The target was the small ribosomal subunit protein eS24 from Candidatus Thermoplasmatota, or possibly one domain of it. Its binding site spanned a face of strands and the neighboring helices and loops, mixing charged side chains with aromatic and aliphatic patches.

Target sequence: MGLSMELVDRRENKLLRRLELRLKVFHPGMPTPSRKDVKALVAANLGVPEDRVIVAYVKTPFGTDYSKAYVKVYESVEDAKKIEPDYVLRRNGLIGGE

The starting design was a helical minibinder of 65 residues: SFANEIGRIFLEEAKKAESEEEYKEAAEKILEKYPFKSEEERLIAEAIVRDLAEIVKAEKEDDNQ

Structure prediction before any mutation:
């Protein structure tokens, strides 16, 4: 049983050179997907490298089999590094434990 | 970096925030006080603080579960 997603909202932010996506991730019978799982799912769905995908949060409403996710897709990793604070980048695997 | 500086300031200002209105107040305080070098820099900071407000709100709810 794999993860699937539904795009709820899509905004293009040309100033920041990113897409801002709000989505539902369906995981019946499974725990809340990780940021890495959502990152991989979005990258595969859009056909972009994972390192251009930043997962801001994944939140499963109580009593549901889906999660809400806010995800940003940058034109480049360099663009993401200009906009995202280190703790977001670290959680997304773009900077290491130093 | 600029994003880290803005992020750090926002997180400090938002420590006590518990509502959407309080997160907005923290963001507005930063946007008013910070010595931005350009309107572009200000617009970037606005996006940063809005994103962080959503992350903090979501993570606070997770911590309470």

All structures and binding outcomes here were estimated by computation, and none was measured.

In the starting model, binder helix 1 lay against target I83, D86 and Y87. Helix 3 ran from target L15 and L16 across the strands, where binder D51 formed salt bridges with target R18 and K72, binder E54 with target R22, and binder E59 with target R35 and R91. A script chose mutations, always in the binder, and each trial was compared with the best design so far, called the working design.

The first trial, L43K, was predicted to leave affinity about the same. In helix 3, lysine rested against target L15 as leucine had, probably because the hydrocarbon part of its side chain could serve the same purpose. The starting design remained the working design.

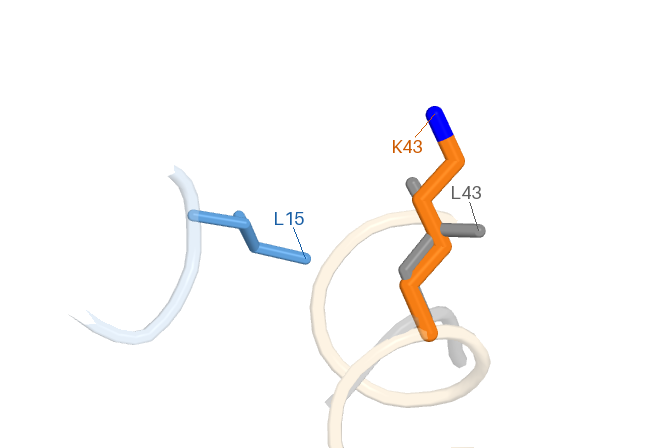
L43K beside target L15, with the old side chain in gray, the new one in orange and target residues in blue. These views use one predicted model apiece and draw its polar contacts as dashes; the text counts only contacts that most of the models share.

With E54D/D62R, predicted affinity fell. The shorter aspartate in helix 3 kept the salt bridge to target R22 but lost glutamate's packing against target Y70, and binder L52 slipped off target P85. Loop position 62 had no steady contact with either side chain. Reduced reach at 54 may have mattered, but neither mutation was tested alone, and the pair was dropped.

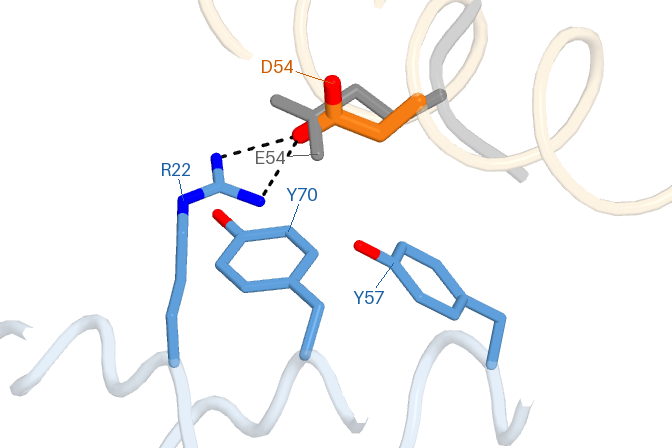
E54D with target R22, Y57 and Y70.

A3K was predicted to bind more tightly. The alanine in helix 1 had only packed against target I83. Lysine donated hydrogen bonds to the backbone of target K81 and E84, lay along E84 and P85, and formed a salt bridge with D86. Its long, positive side chain appeared well suited to this cluster of carbonyl oxygens and an acid. Binder I48 also took over from L52 against target P85. A3K joined the working design.

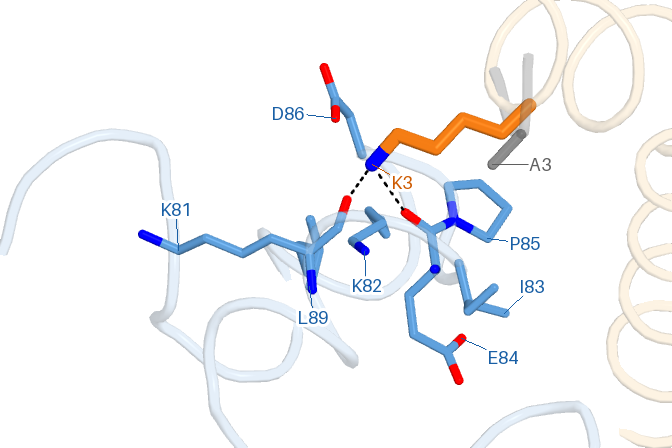
A3K with target K81 through D86 and L89.

Predicted affinity was far lower for D51I/I55L, both in helix 3, and the variant could not be placed on the target with confidence. Binder D51 had paired with target R18 and K72 and hydrogen-bonded to Y70, while binder I55 had packed against target A56. Isoleucine can make none of those polar bonds, so the loss of the aspartate was the likelier cause, although I55L could have contributed. Neither was kept.

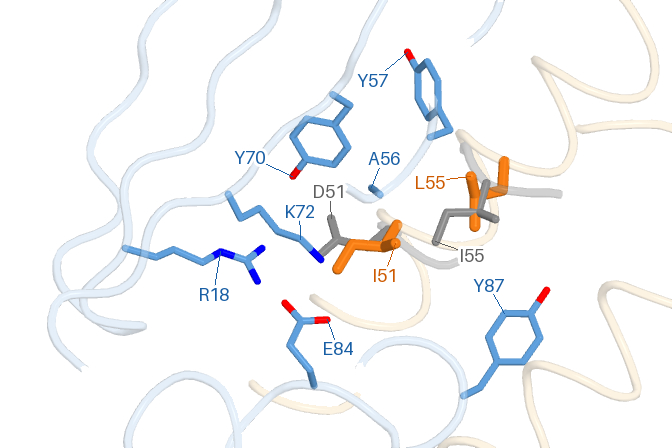
D51I/I55L laid onto the earlier design's pose, with target R18, A56, Y70 and K72 among the residues drawn.

N4H was computed to be unfavorable and was set aside. In helix 1, asparagine had hydrogen-bonded to both the backbone and the side chain of target D86, whereas histidine only grazed that residue. Binder K3 gained packing against target K82 but lost its salt bridge to D86. The ring probably could not reproduce the bonding geometry of the compact amide.

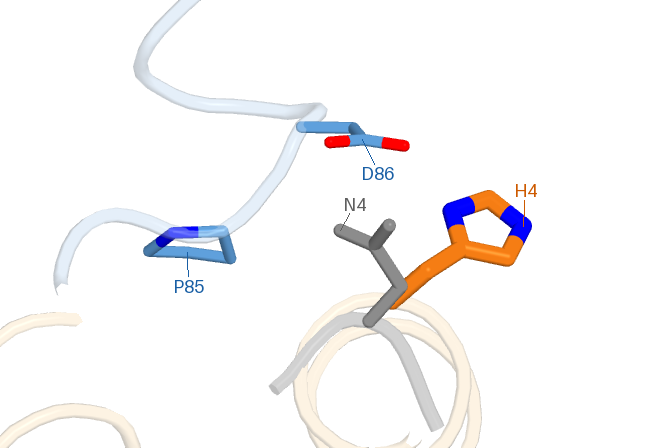
N4H with target P85 and D86.

For G7A/L52I, predicted affinity rose. Glycine in helix 1 had made no steady contact, and the added methyl group settled against target P85. In helix 3, isoleucine packed on target Y87 as leucine had, while binder L11 drew away from that ring. Alanine may have filled a small gap and steadied the helix, but the gain belonged to the pair. Both were carried forward, giving the working design A3K/G7A/L52I.

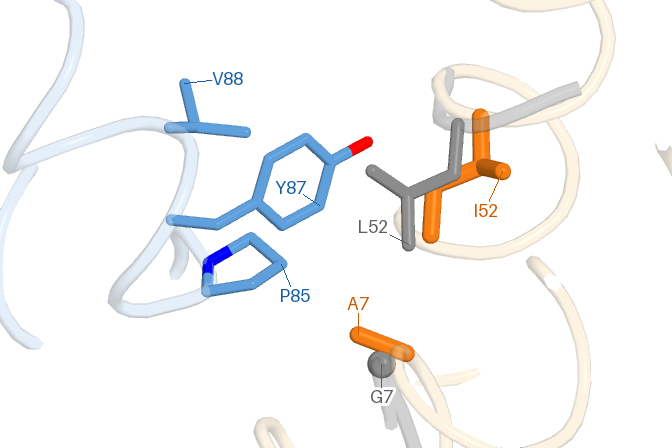
G7A/L52I with target P85, Y87 and V88.

E13P/R50E was predicted to bind more weakly. Replacing R50 in helix 3 removed a positive charge close to target R18, but the glutamate found no steady partner. Position 13 had no steady contact before or after, though proline tends to disrupt a helix. Helix 1 gained packing on target P85 and Y87, while binder D51, I52 and I55 lost theirs on target Y70, Y87 and A56, respectively. A distorted helix 1 might have shifted the binder, but the separate effects were unresolved. The pair was discarded.

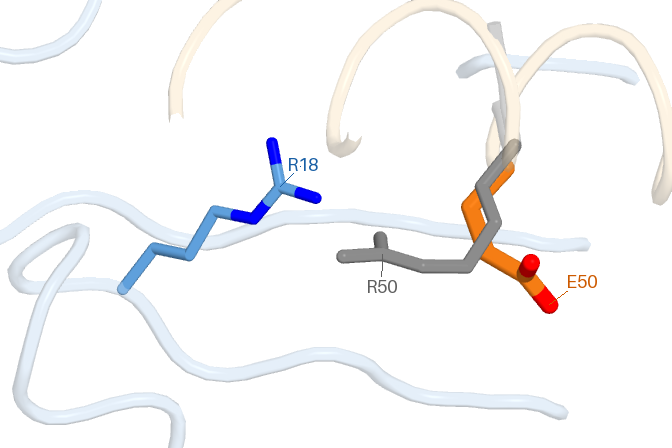
R50E beside target R18.

Predicted affinity held roughly steady with E20D/L43V. Position 20, in helix 2, made no steady target contact with either acid, and the smaller valine at 43 still reached target L15. The working design stayed as it was.

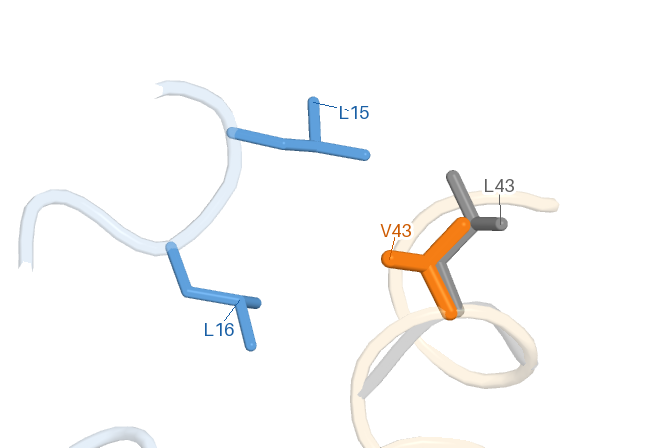
L43V with target L15 and L16.

A7V lowered predicted affinity and was not adopted. Valine kept alanine's contact with target P85 and added one with Y87, but binder K3 lost its salt bridge to target D86. Binder R50 also moved away from target R18. The branched side chain may have been too bulky to let helix 1 sit as before, so extra packing brought no net benefit.

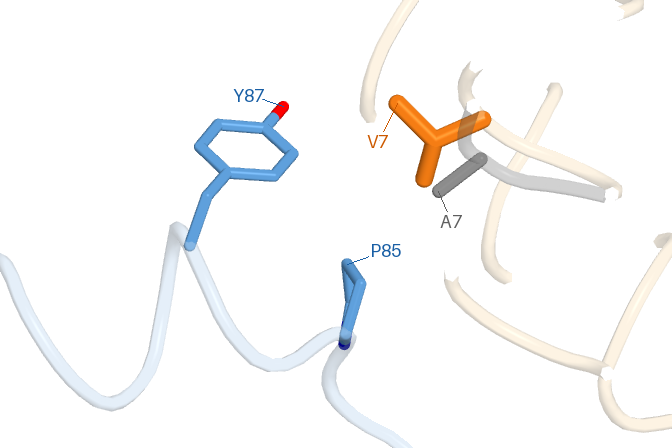
A7V with target P85 and Y87.

On its own, L43V was predicted to be harmless, with no clear gain. This time valine only brushed target L15 and L16. Elsewhere, binder L11 met target Y87, and binder E61 and D62 reached target K59, through a backbone hydrogen bond and packing, respectively. Close packing at 43 seemed dispensable, and the working design kept its leucine.

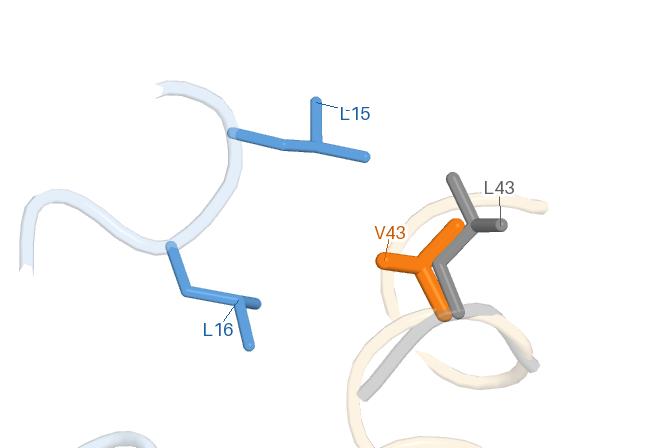
L43V with target L15 and L16.

L11M/E54Y was predicted to be harmful. Methionine in helix 1 skimmed target Y87 as lightly as leucine had. Tyrosine at 54 packed against target R22 and Y70, but offered R22 a hydrogen bond in place of a salt bridge. Despite new packing on target I83 and Y57, binder K3 and E59 lost their salt bridges to target D86 and R35, and binder I52 left target Y87. The weakened charge pairing was a plausible cause, though L11M could not be excluded. Neither mutation was retained.

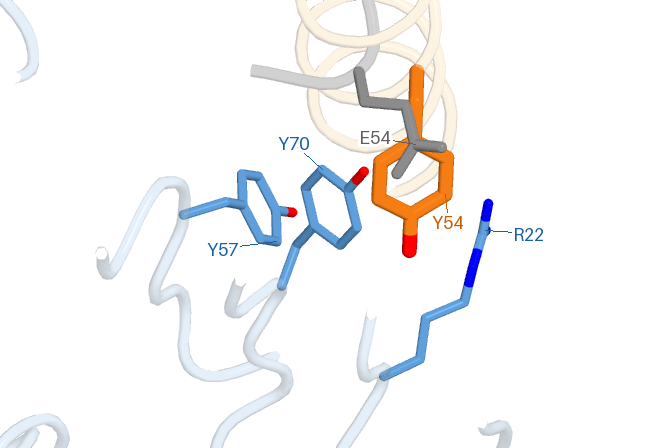
E54Y with target R22, Y57 and Y70.

I9L made little difference to predicted affinity. Neither side chain at this helix 1 position touched the target steadily, and new packing of binder L11 on target Y87 and binder D62 on target K59 brought no evident advantage. The mutation was not taken up.

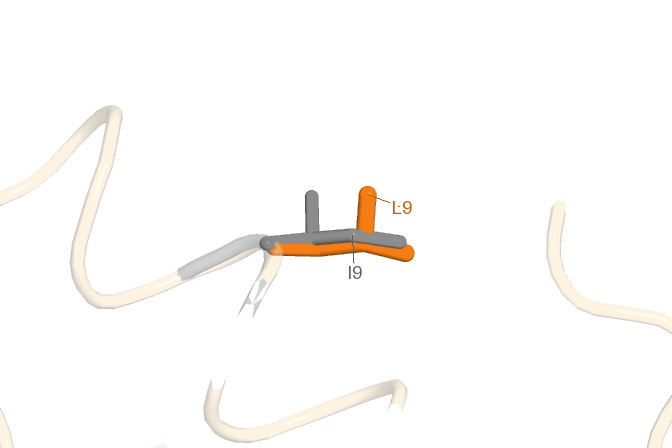
I9L, with no target residue close enough to be drawn.

E20D/A27G was also computed to be about neutral. Both helix 2 positions lacked steady target contacts before and after. Binder L11 touched target Y87 and binder R50 moved away from target R18, but the working design was not displaced.

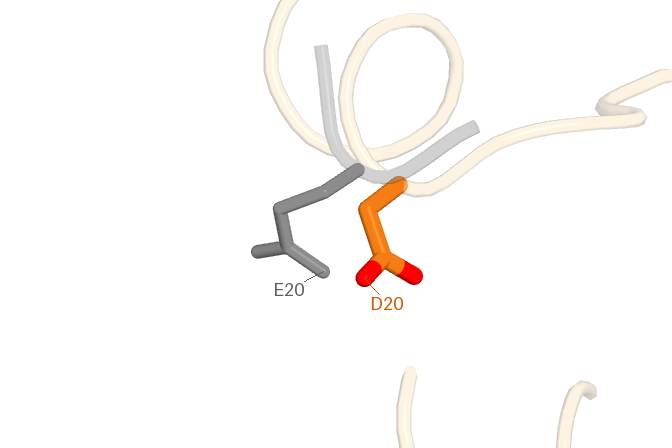
E20D, with no target residue near enough to show.

E20D alone left predicted affinity essentially unchanged, as suited a conservative swap away from the interface, and was not kept. Binder L11 again settled on target Y87, a contact that seemed to come and go with little consequence.

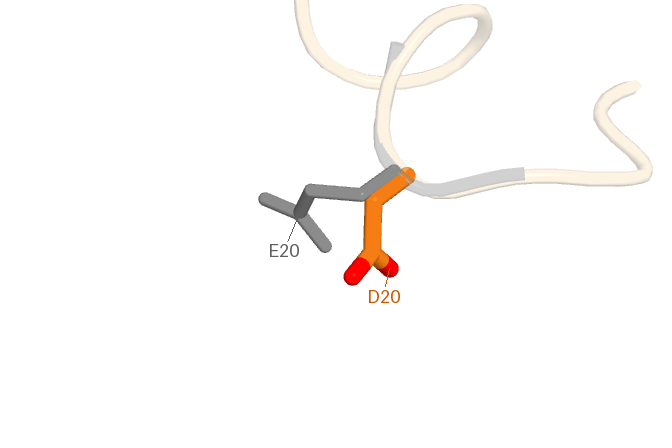
E20D, with no target residue in drawing range.

With the reversion K3A, predicted affinity was lower. Alanine returned to target I83, giving up the hydrogen bonds to the backbone of K81 and E84 and the salt bridge to D86. Helix 3 shifted too: binder E40 and I44 left target K82 and I83 for L15 and L16, and binder I48 lost target P85. This suggested that the lysine helped position the whole binder, and K3 stayed.

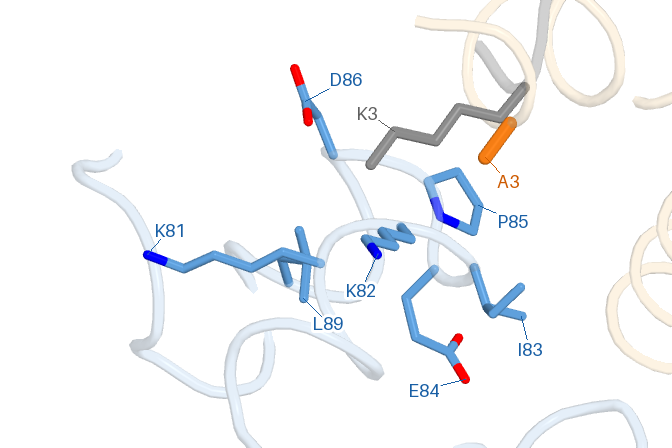
K3A with target K81 through D86 and L89.

K3W/E54M was predicted to bind far more weakly. Tryptophan made only glancing contact with target K82 and I83, losing the lysine's polar bonds. Methionine still packed on target Y70 but could not form a salt bridge with R22. Each mutation removed a charged anchor, which probably explained the large drop, although their shares were unknown. The pair was rejected.

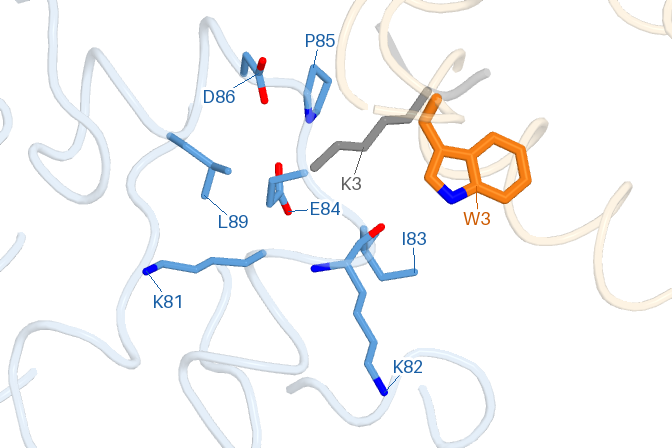
K3W with target K81 through D86 and L89.

Predicted affinity fell sharply with I48K, which was discarded. Isoleucine in helix 3 had packed against target P85, while lysine instead hydrogen-bonded to the backbone of target I83. Binder E40 and E59 lost their salt bridges to target K82 and R35, and binder I52 came off target Y87. A charge in this nonpolar contact likely cost more than the new hydrogen bond returned.

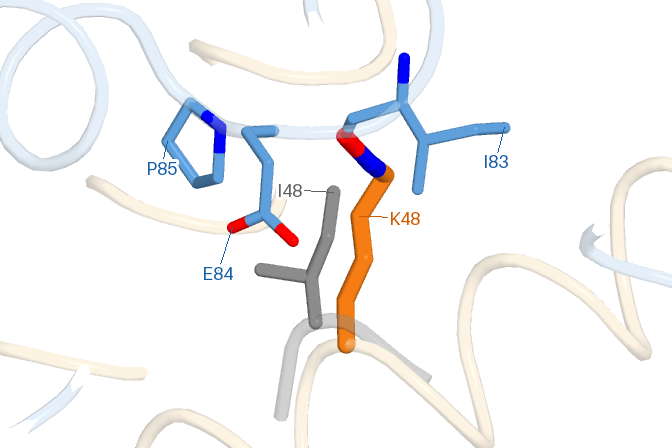
I48K with target I83, E84 and P85.

E40Q was predicted to have little effect on binding. Glutamate in helix 3 had formed a salt bridge with target K82, and glutamine made no steady contact. That bridge apparently contributed little, perhaps because it lay exposed to water. The working design kept E40.

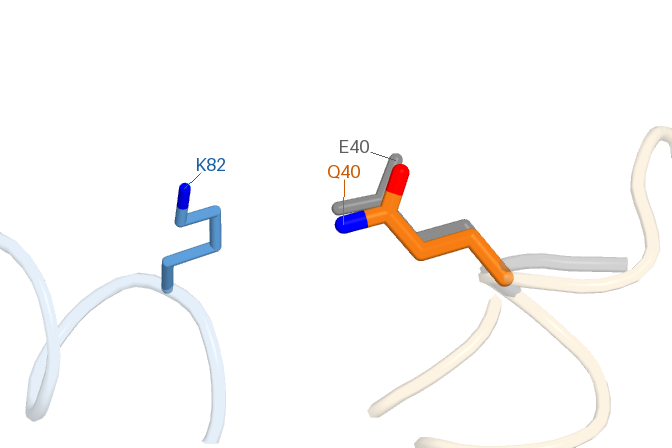
E40Q beside target K82.

A7L/I44A was computed to be strongly unfavorable and was not carried forward. Like valine, leucine at 7 touched target P85 and Y87, and binder K3 lost its salt bridge to target D86. Here binder N4 lost its hydrogen bonds to D86 as well. In helix 3, alanine at 44 still contacted target I83, and binder A47 gained target L16. Crowding at 7 fitted the earlier A7V result, but the smaller side chain at 44 may have added to the loss.

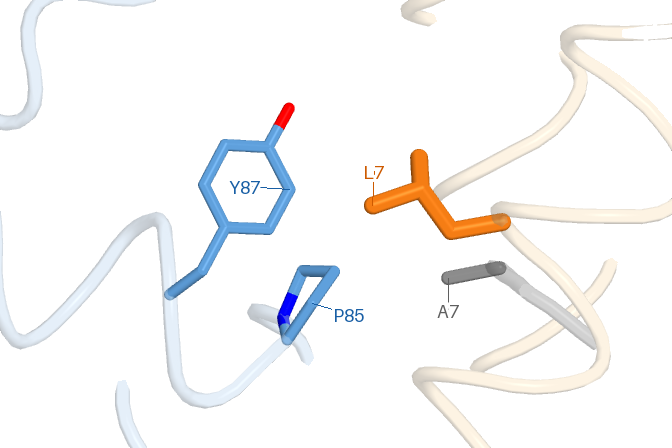
A7L with target P85 and Y87.

The best design overall was A3K/G7A/L52I. It was predicted to bind far more tightly than the starting design, and its interface was modelled with confidence.

Final sequence: SFKNEIARIFLEEAKKAESEEEYKEAAEKILEKYPFKSEEERLIAEAIVRDIAEIVKAEKEDDNQ

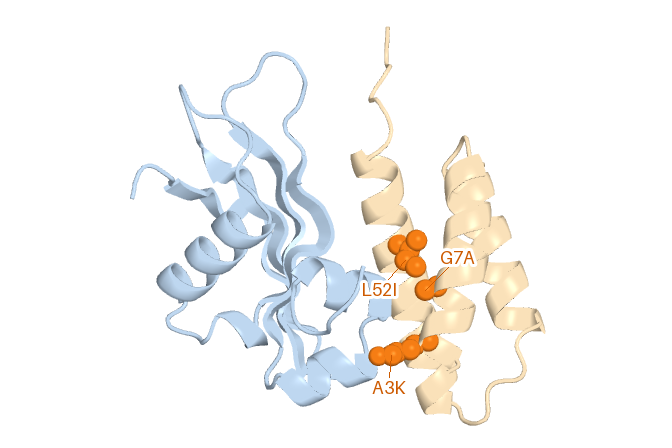
The whole final complex, with the target in pale blue, the binder in pale orange and the side chains that differ from the start as orange spheres.

Taken together, the predictions favored a binder that gripped the target's K81 to Y87 stretch with both polar and nonpolar groups. On the binder, this meant lysine at 3 for the target's backbone carbonyls and D86, asparagine at 4 for D86, and isoleucine at 48 against P85. Alanine at 7 against target P85 and isoleucine at 52 against target Y87 were favored as a pair. Along helix 3, the predictions supported keeping acids opposite the target's basic residues, D51 for R18 and K72 and E54 for R22, although that evidence came only from double mutations. Binder E59, paired with target R35 and R91, was never mutated.

Binder positions 9, 20, 27, 40 and 43 tolerated the substitutions tried. The changes to avoid, by these predictions, were shrinking K3 to alanine, putting histidine at 4, going larger than alanine at 7 and placing lysine at 48. Tryptophan at 3, proline at 13, isoleucine at 51 and a shorter or uncharged side chain at 54 were also suspect, though each appeared only alongside another mutation.